The target was a protein containing a Phage-Barnase-EndoU-ColicinE5/D-RelE like nuclease 2 domain, and the sequence used may represent only one domain of it. Its site was an arginine-rich surface of helices and loops, together with strands bearing hydrophobic side chains.

Target sequence: MIALSRNGITIRLPDERWEHIVERHTILADKQQFVLDTLSKPDRILAGNEGALMALRELEPDRWLVVVYREENEDGFVITAFPTRRINSLNRRQQLWP

Starting 79-residue minibinder: MSERERLLDLVKVQFAKENPKLLRKKGPEELAGIYREYKIKDPKLAKIVKKMSEDEIFDLAVNAQIYFDLQEARKEMAQ

The two are predicted to dock like this:
């Protein structure tokens, strides 16, 4: 699976990585397209550690999907994804976009 | 990098080395609860973590998850 990031970089989501995400977060099992849409059409992008980027998109009121990914040269990959209601924790991170 | 930031990075790395099964299985919300109970041997680090708010602990848990999952994702890509 792939999506284009906001920077126009191809971001890969391999099947093995997707399986791990769903095992950890079963509510995402039917939301694969929403994960890809979060990469291409995020509400915000925050800085992560380890050079990672965090694309955020609201899943439902007061619940956000966070897709953590890395961009390298001409491509990238998903590191992880998780839902959260703890937006206040994330708001302390550097916002990279918009 | 501040000394606080360096020390928190060491907590992230130490936790990941000691608890790979938890990091593989648990999301950041569950890991944040585990971090509160995690007995840090270095007294300077333990003092820093003890003073953290719930939001700060969640943030540390997210960083630990990213650190661990990056290593796992890179192994998957290399195969």
């Amino acid at each position: 699976m792939i999506a284009l990031s906001r920077n126009g970089i191809t971001i890969r989501l391999p099947d093995e990585r997707w399986e791990h995400i769903v095992e950890r977060h079963t509510i995402l099992a039917d939301k694969q397209q929403f994960v890809l849409d979060t990469l291409s059409k995020p509400d915000r992008i925050l800085a992560g550690n380890e050079g990672a980027l965090m694309a955020l998109r609201e899943l439902e009121p007061d619940r956000w999907l966070v897709v953590v990914y890395r961009e390298e040269n001409e491509d990238g990959f998903v590191i992880t994804a998780f839902p959260t209601r703890r937006i206040n924790s994330l708001n302390r991170r550097q916002q990279l976009w918009p | 990098m501040s000394e606080r930031e360096r020390l928190l990075d060491l907590v992230k790395v130490q936790f990941a080395k000691e608890n790979p099964k938890l990091l593989r299985k648990k999301g950041p919300e569950e890991l944040a609860g585990i971090y509160r109970e995690y007995k840090i041997k270095d007294p300077k680090l333990a003092k820093i973590v003890k003073k953290m708010s719930e939001d700060e602990i969640f943030d540390l848990a997210v960083n630990a998850q990213i650190y661990f999952d990056l290593q796992e994702a890179r192994k998957e890509m290399a195969q």

All structures and binding effects described here were predicted by computation rather than measured experimentally. Each step modified the best design so far, the current lead, and mutations were carried forward only where stated.

Step 1 combined Asp9Asn, Phe58Tyr and Asp59Asn and was predicted to improve binding, so all three were kept. In helix 5, Tyr58 preserved the ring's packing, reached target Leu90 and hydrogen-bonded to target Thr84. Asn59 traded a salt bridge with target Arg93 for hydrogen bonds to that residue and the target Ser89 backbone. In helix 1, Asn9 removed a negative charge near target Glu50. Any of these could have contributed.

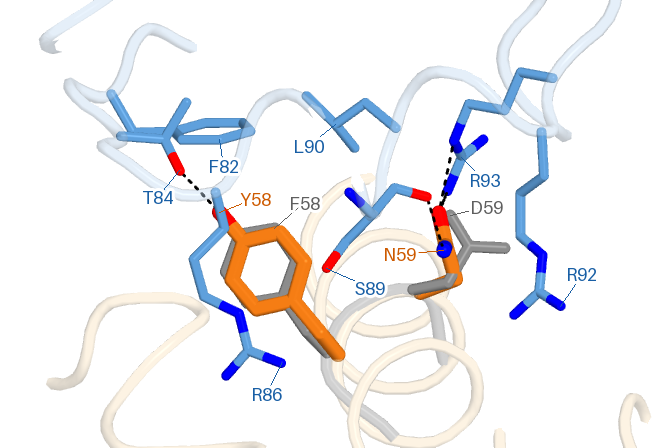
Phe58Tyr and Asp59Asn near target Thr84, Ser89 and Arg93, with old side chains gray, new ones orange and target residues blue. Dashes in these pictures mark polar contacts in a single prediction; some don't hold up in repeat predictions, and the text doesn't count them.

In step 2, Lys26Leu left predicted binding essentially unchanged. Charged or hydrophobic, this loop residue only grazed target Arg24.

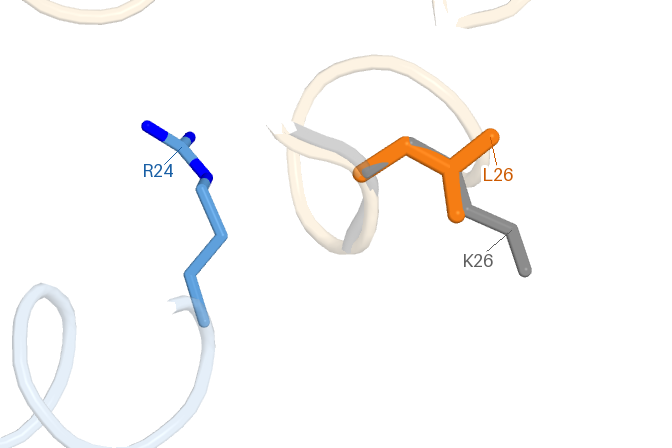
Lys26Leu beside target Arg24.

Step 3, comprising Lys26Gly, Tyr67Phe and Glu76Asp, ranked worse. In helix 5, Phe67 still lay against target Glu50, while the shorter Asp76 kept the salt bridge to target Arg17 but no longer touched Glu16. Binder Lys12 lost its salt bridge to target Glu50, a possible cause that could not be traced to one mutation.

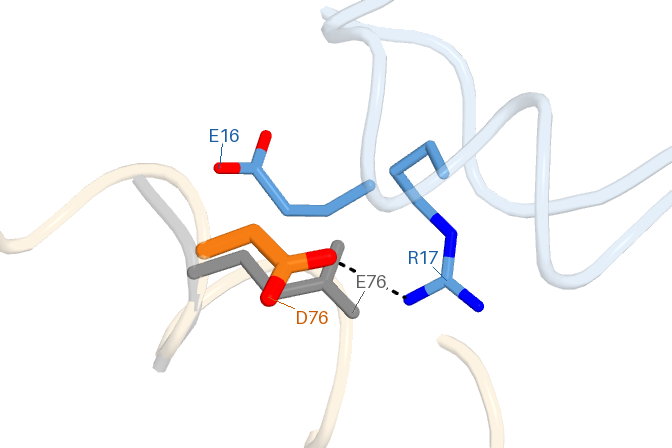
Glu76Asp with target Glu16 and Arg17.

Asp69Glu, in step 4, ranked about the same. The longer helix 5 acid still paired with target Arg24 and also engaged target Arg17 and His20. Losing the hydrogen bond to target Thr80, and binder Met77's contact with target Arg12, may have offset these gains.

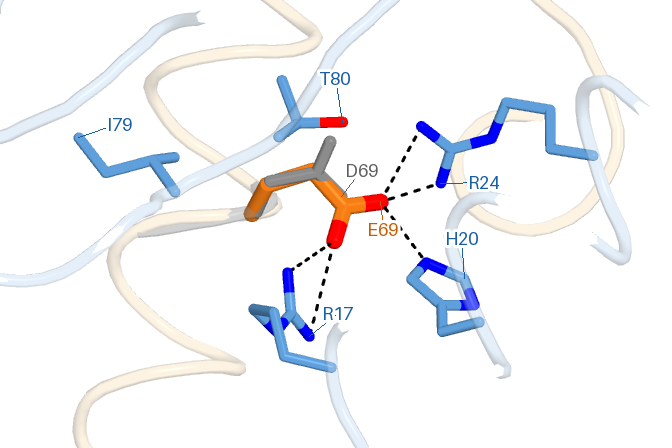
Asp69Glu among target Arg17, His20, Arg24 and Thr80.

With Leu23Ser, Arg24His and Asp69Met in step 5, the modelled interface deteriorated. Methionine preserved packing but gave up the salt bridge to target Arg24 and the hydrogen bond to target Thr80. In helix 2, Ser23 lost a backbone hydrogen bond to target Arg24, while His24 added a hydrogen bond to it. The missing carboxylate plausibly mattered, although it was not tested alone.

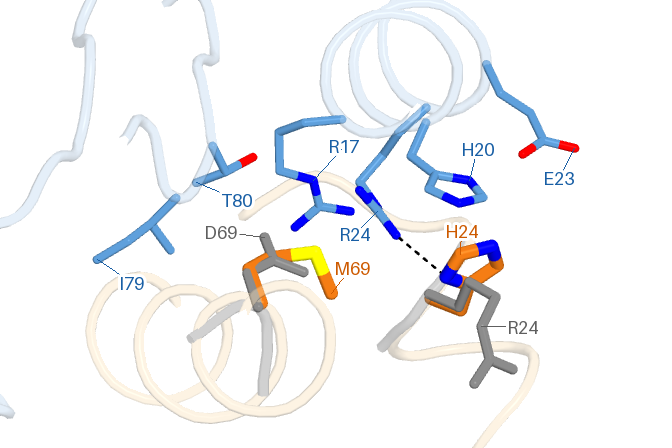
Asp69Met and Arg24His near target Arg17, Arg24 and Thr80.

Step 6 introduced Ala16Val, Lys26Tyr and Glu54Asp, which were predicted to strengthen binding and entered the current lead. Val16 in helix 1 had no stable target contact, Tyr26 only brushed target Arg24, and Asp54 in helix 5 retained a backbone hydrogen bond to target Arg86. These contacts did not explain the gain.

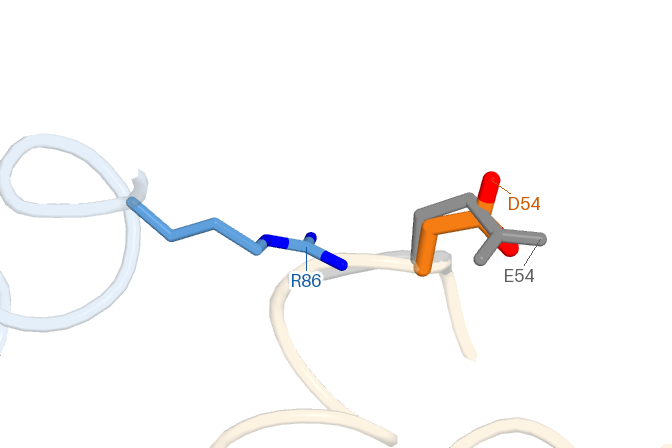
Glu54Asp beside target Arg86.

In step 7, Lys51Ala made no appreciable difference to the ranking. Neither side chain at this helix 4 position consistently reached the target.

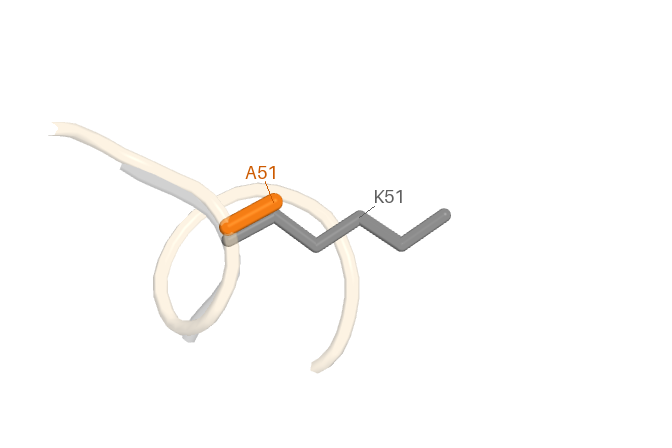
Lys51Ala, with no target residue near enough to draw.

Step 8 made Asp69His, Leu70Val and Glu76Gln in helix 5, and predicted binding was weaker. Replacing both acids removed their salt bridges with target Arg17 and Arg24, and the smaller Val70 no longer reached target Phe77. Reduced charge pairing and poorer hydrophobic packing were both plausible causes.

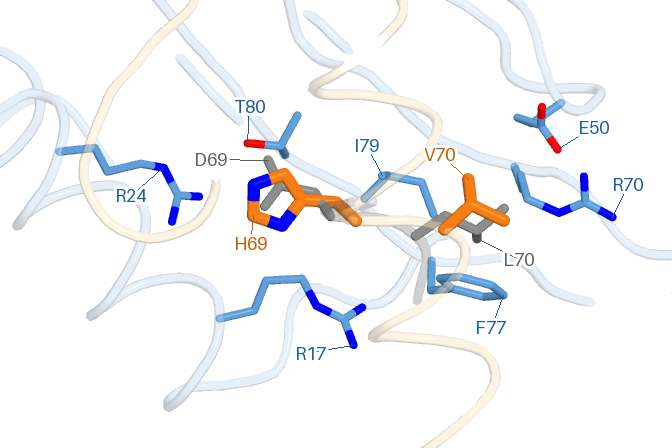
Asp69His and Leu70Val near target Arg17, Arg24, Phe77 and Ile79.

Gln65Met, Tyr67Glu and Glu76Asp, in step 9, were predicted to impair binding. Met65 added contact with target Phe82, but Glu67 placed a negative charge beside target Glu50, where a ring had rested. Binder residues 69 and 76 also lost their salt bridges to target Arg17. The electrostatic costs probably outweighed the extra packing.

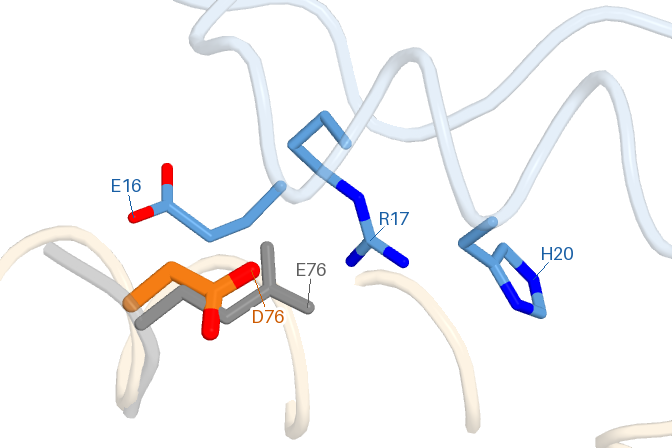
Glu76Asp near target Glu16, Arg17 and His20.

Step 10, Tyr35Leu alone, ranked better and became the current lead. Neither residue at this helix 3 position made lasting contact with the target. An effect on the binder's own packing was possible, but the contacts offered no explanation.

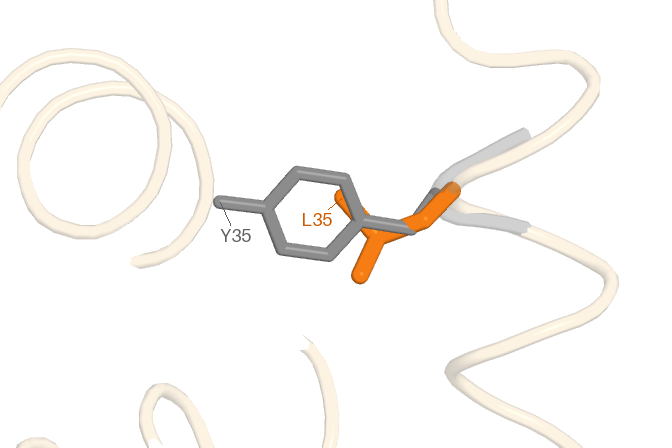
Tyr35Leu, with no target residue near enough to draw.

In step 11, Asn63Asp left predicted binding about level. This helix 5 residue kept its contacts with target Asn49, and its hydrogen bond to target Arg93 became a salt bridge. The cost of stripping water from a charge may have cancelled the added attraction.

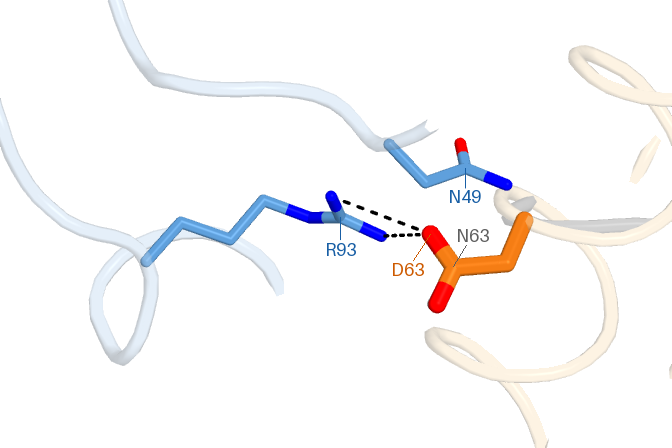
Asn63Asp with target Asn49 and Arg93.

Step 12, the reversion Asn59Asp, ranked alongside the current lead. It restored the salt bridge to target Arg93 at the expense of contacts with target Ser89 and Arg92. This suggested that the gain in step 1 owed more to binder position 9 or 58.

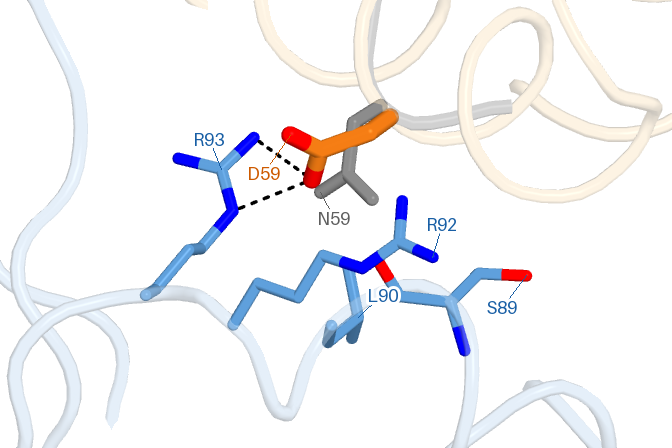
Asn59Asp near target Ser89, Arg92 and Arg93.

Step 13 combined Glu29Ala, Asp55Tyr and Arg74Asn, with little effect on predicted binding. Binder residues 29 (helix 3) and 55 (helix 5) both lost salt bridges to target Arg86. In possible compensation, Tyr55 rested against target Ser89 and Arg92, and Asn74 removed a positive charge near target Arg70.

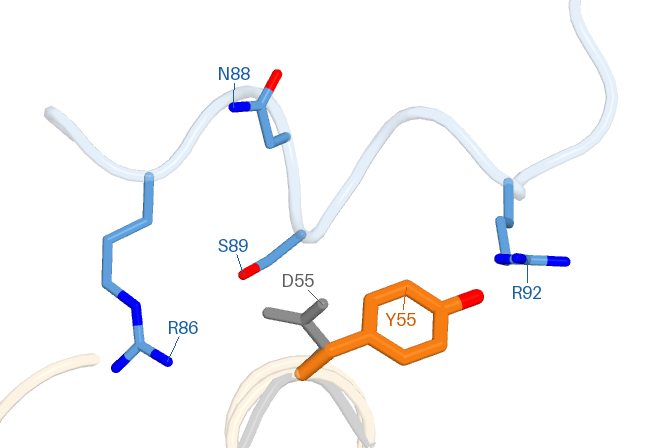
Asp55Tyr near target Arg86, Ser89 and Arg92.

Lys25Arg, in step 14, was neutral in the ranking. It conserved the positive charge at a helix 2 position that had only marginal contact with target Arg24.

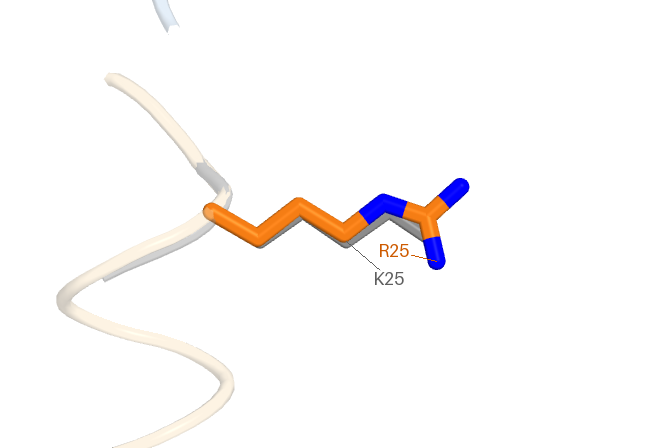
Lys25Arg, with no target residue near enough to draw.

After Arg24Met, Asp55Pro and Gln65Val in step 15, predicted binding was much the same. Pro55 lost the salt bridge to target Arg86 but lay against target Ser89 and Arg92. Met24 and Val65 largely disengaged from target Arg24, while binder Tyr26 gained a backbone hydrogen bond to it, perhaps making up the difference.

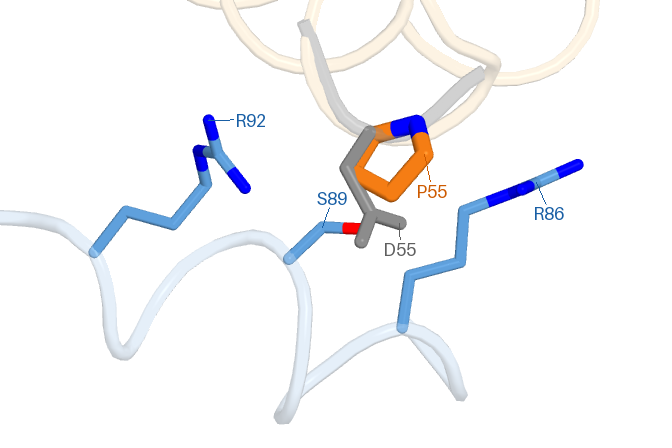
Asp55Pro with target Arg86, Ser89 and Arg92.

Step 16 introduced Tyr26Asp, Asp55His and Glu76Ser and was predicted to weaken binding. His55 kept the hydrogen bond to target Ser89 without pairing with target Arg86, and binder residues 69 and 76 both lost salt bridges to target Arg17. Because replacing Asp55 had been tolerated in steps 13 and 15, the losses at Arg17 seemed the likelier cause.

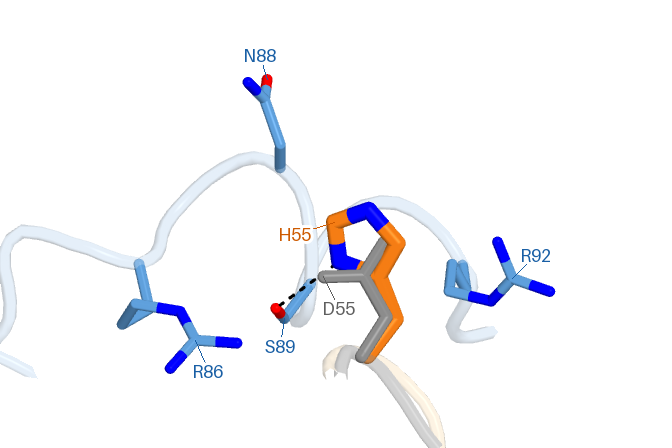
Asp55His near target Arg86, Asn88, Ser89 and Arg92.

Step 17, comprising Leu23Tyr, Tyr58Thr and Leu70Ile, ranked far worse. Tyr23 preserved its backbone hydrogen bond. The small Thr58 hydrogen-bonded to target Arg86 but reached neither Thr84 nor Leu90, and Ile70 lost contact with target Arg70 and Phe77. Poorer packing at two points along helix 5 probably contributed, and both new residues there were beta-branched, a shape less suited to helices.

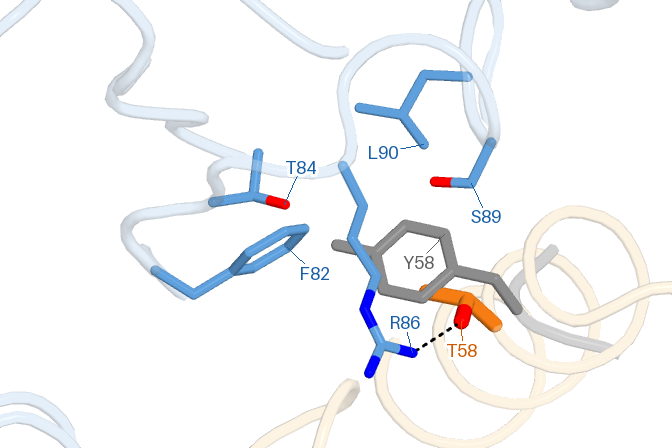
Tyr58Thr among target Thr84, Arg86, Ser89 and Leu90.

With Arg24Asp, Asp55Thr and Val62Tyr in step 18, predicted binding was far weaker. Asp24 brought a like charge near target Glu23, and Thr55 made no stable contact. Tyr62 still touched target Phe82, but binder Pro28 no longer did, and binder Tyr58 lost its hydrogen bond to target Thr84. Crowding by the new ring and charge repulsion were both possible causes.

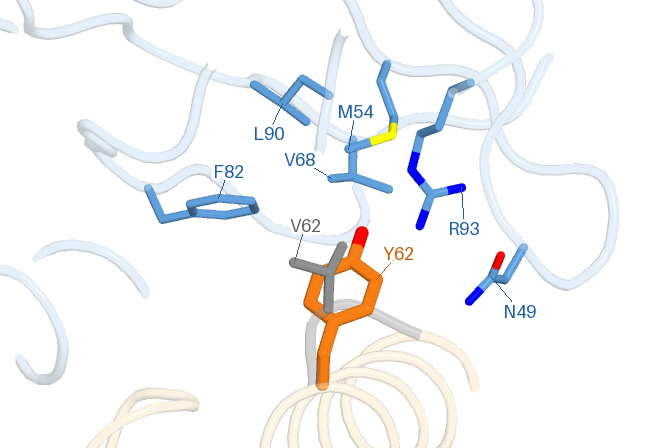
Val62Tyr near target Asn49, Met54, Val68 and Phe82.

The best design was therefore the one from step 10, carrying Asp9Asn, Ala16Val, Lys26Tyr, Tyr35Leu, Glu54Asp, Phe58Tyr and Asp59Asn. It ranked far better than the start, and its interface was predicted with confidence.

Final sequence: MSERERLLNLVKVQFVKENPKLLRKYGPEELAGILREYKIKDPKLAKIVKKMSDDEIYNLAVNAQIYFDLQEARKEMAQ

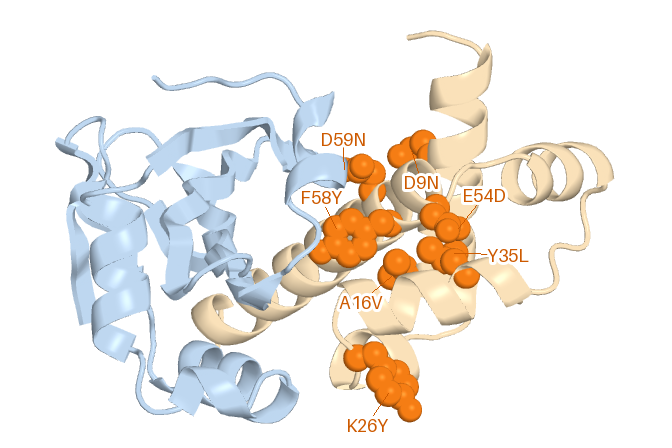
The final complex, with the target pale blue, the binder pale orange and side chains differing from the start as orange spheres.

Overall, the predictions favored an interface carried by binder helix 5. They favored tyrosine at 58, reaching target Thr84 and Leu90, a compact valine at 62 against target Phe82, and leucine at 70 against target Phe77 and Ile79. They also favored acids facing target Arg17 and Arg24, with aspartate or glutamate at 69 and glutamate at 76. Binder positions 59 and 63 each accepted asparagine or aspartate beside target Arg93, and 55 tolerated tyrosine or proline. Away from the interface, leucine was preferred to tyrosine at 35. Judging mostly from combined mutations, the predictions argued against removing the acids at 69 and 76, beta-branched residues at 58 and 70, a bulky ring at 62, and new negative charges beside target Glu23 or Glu50.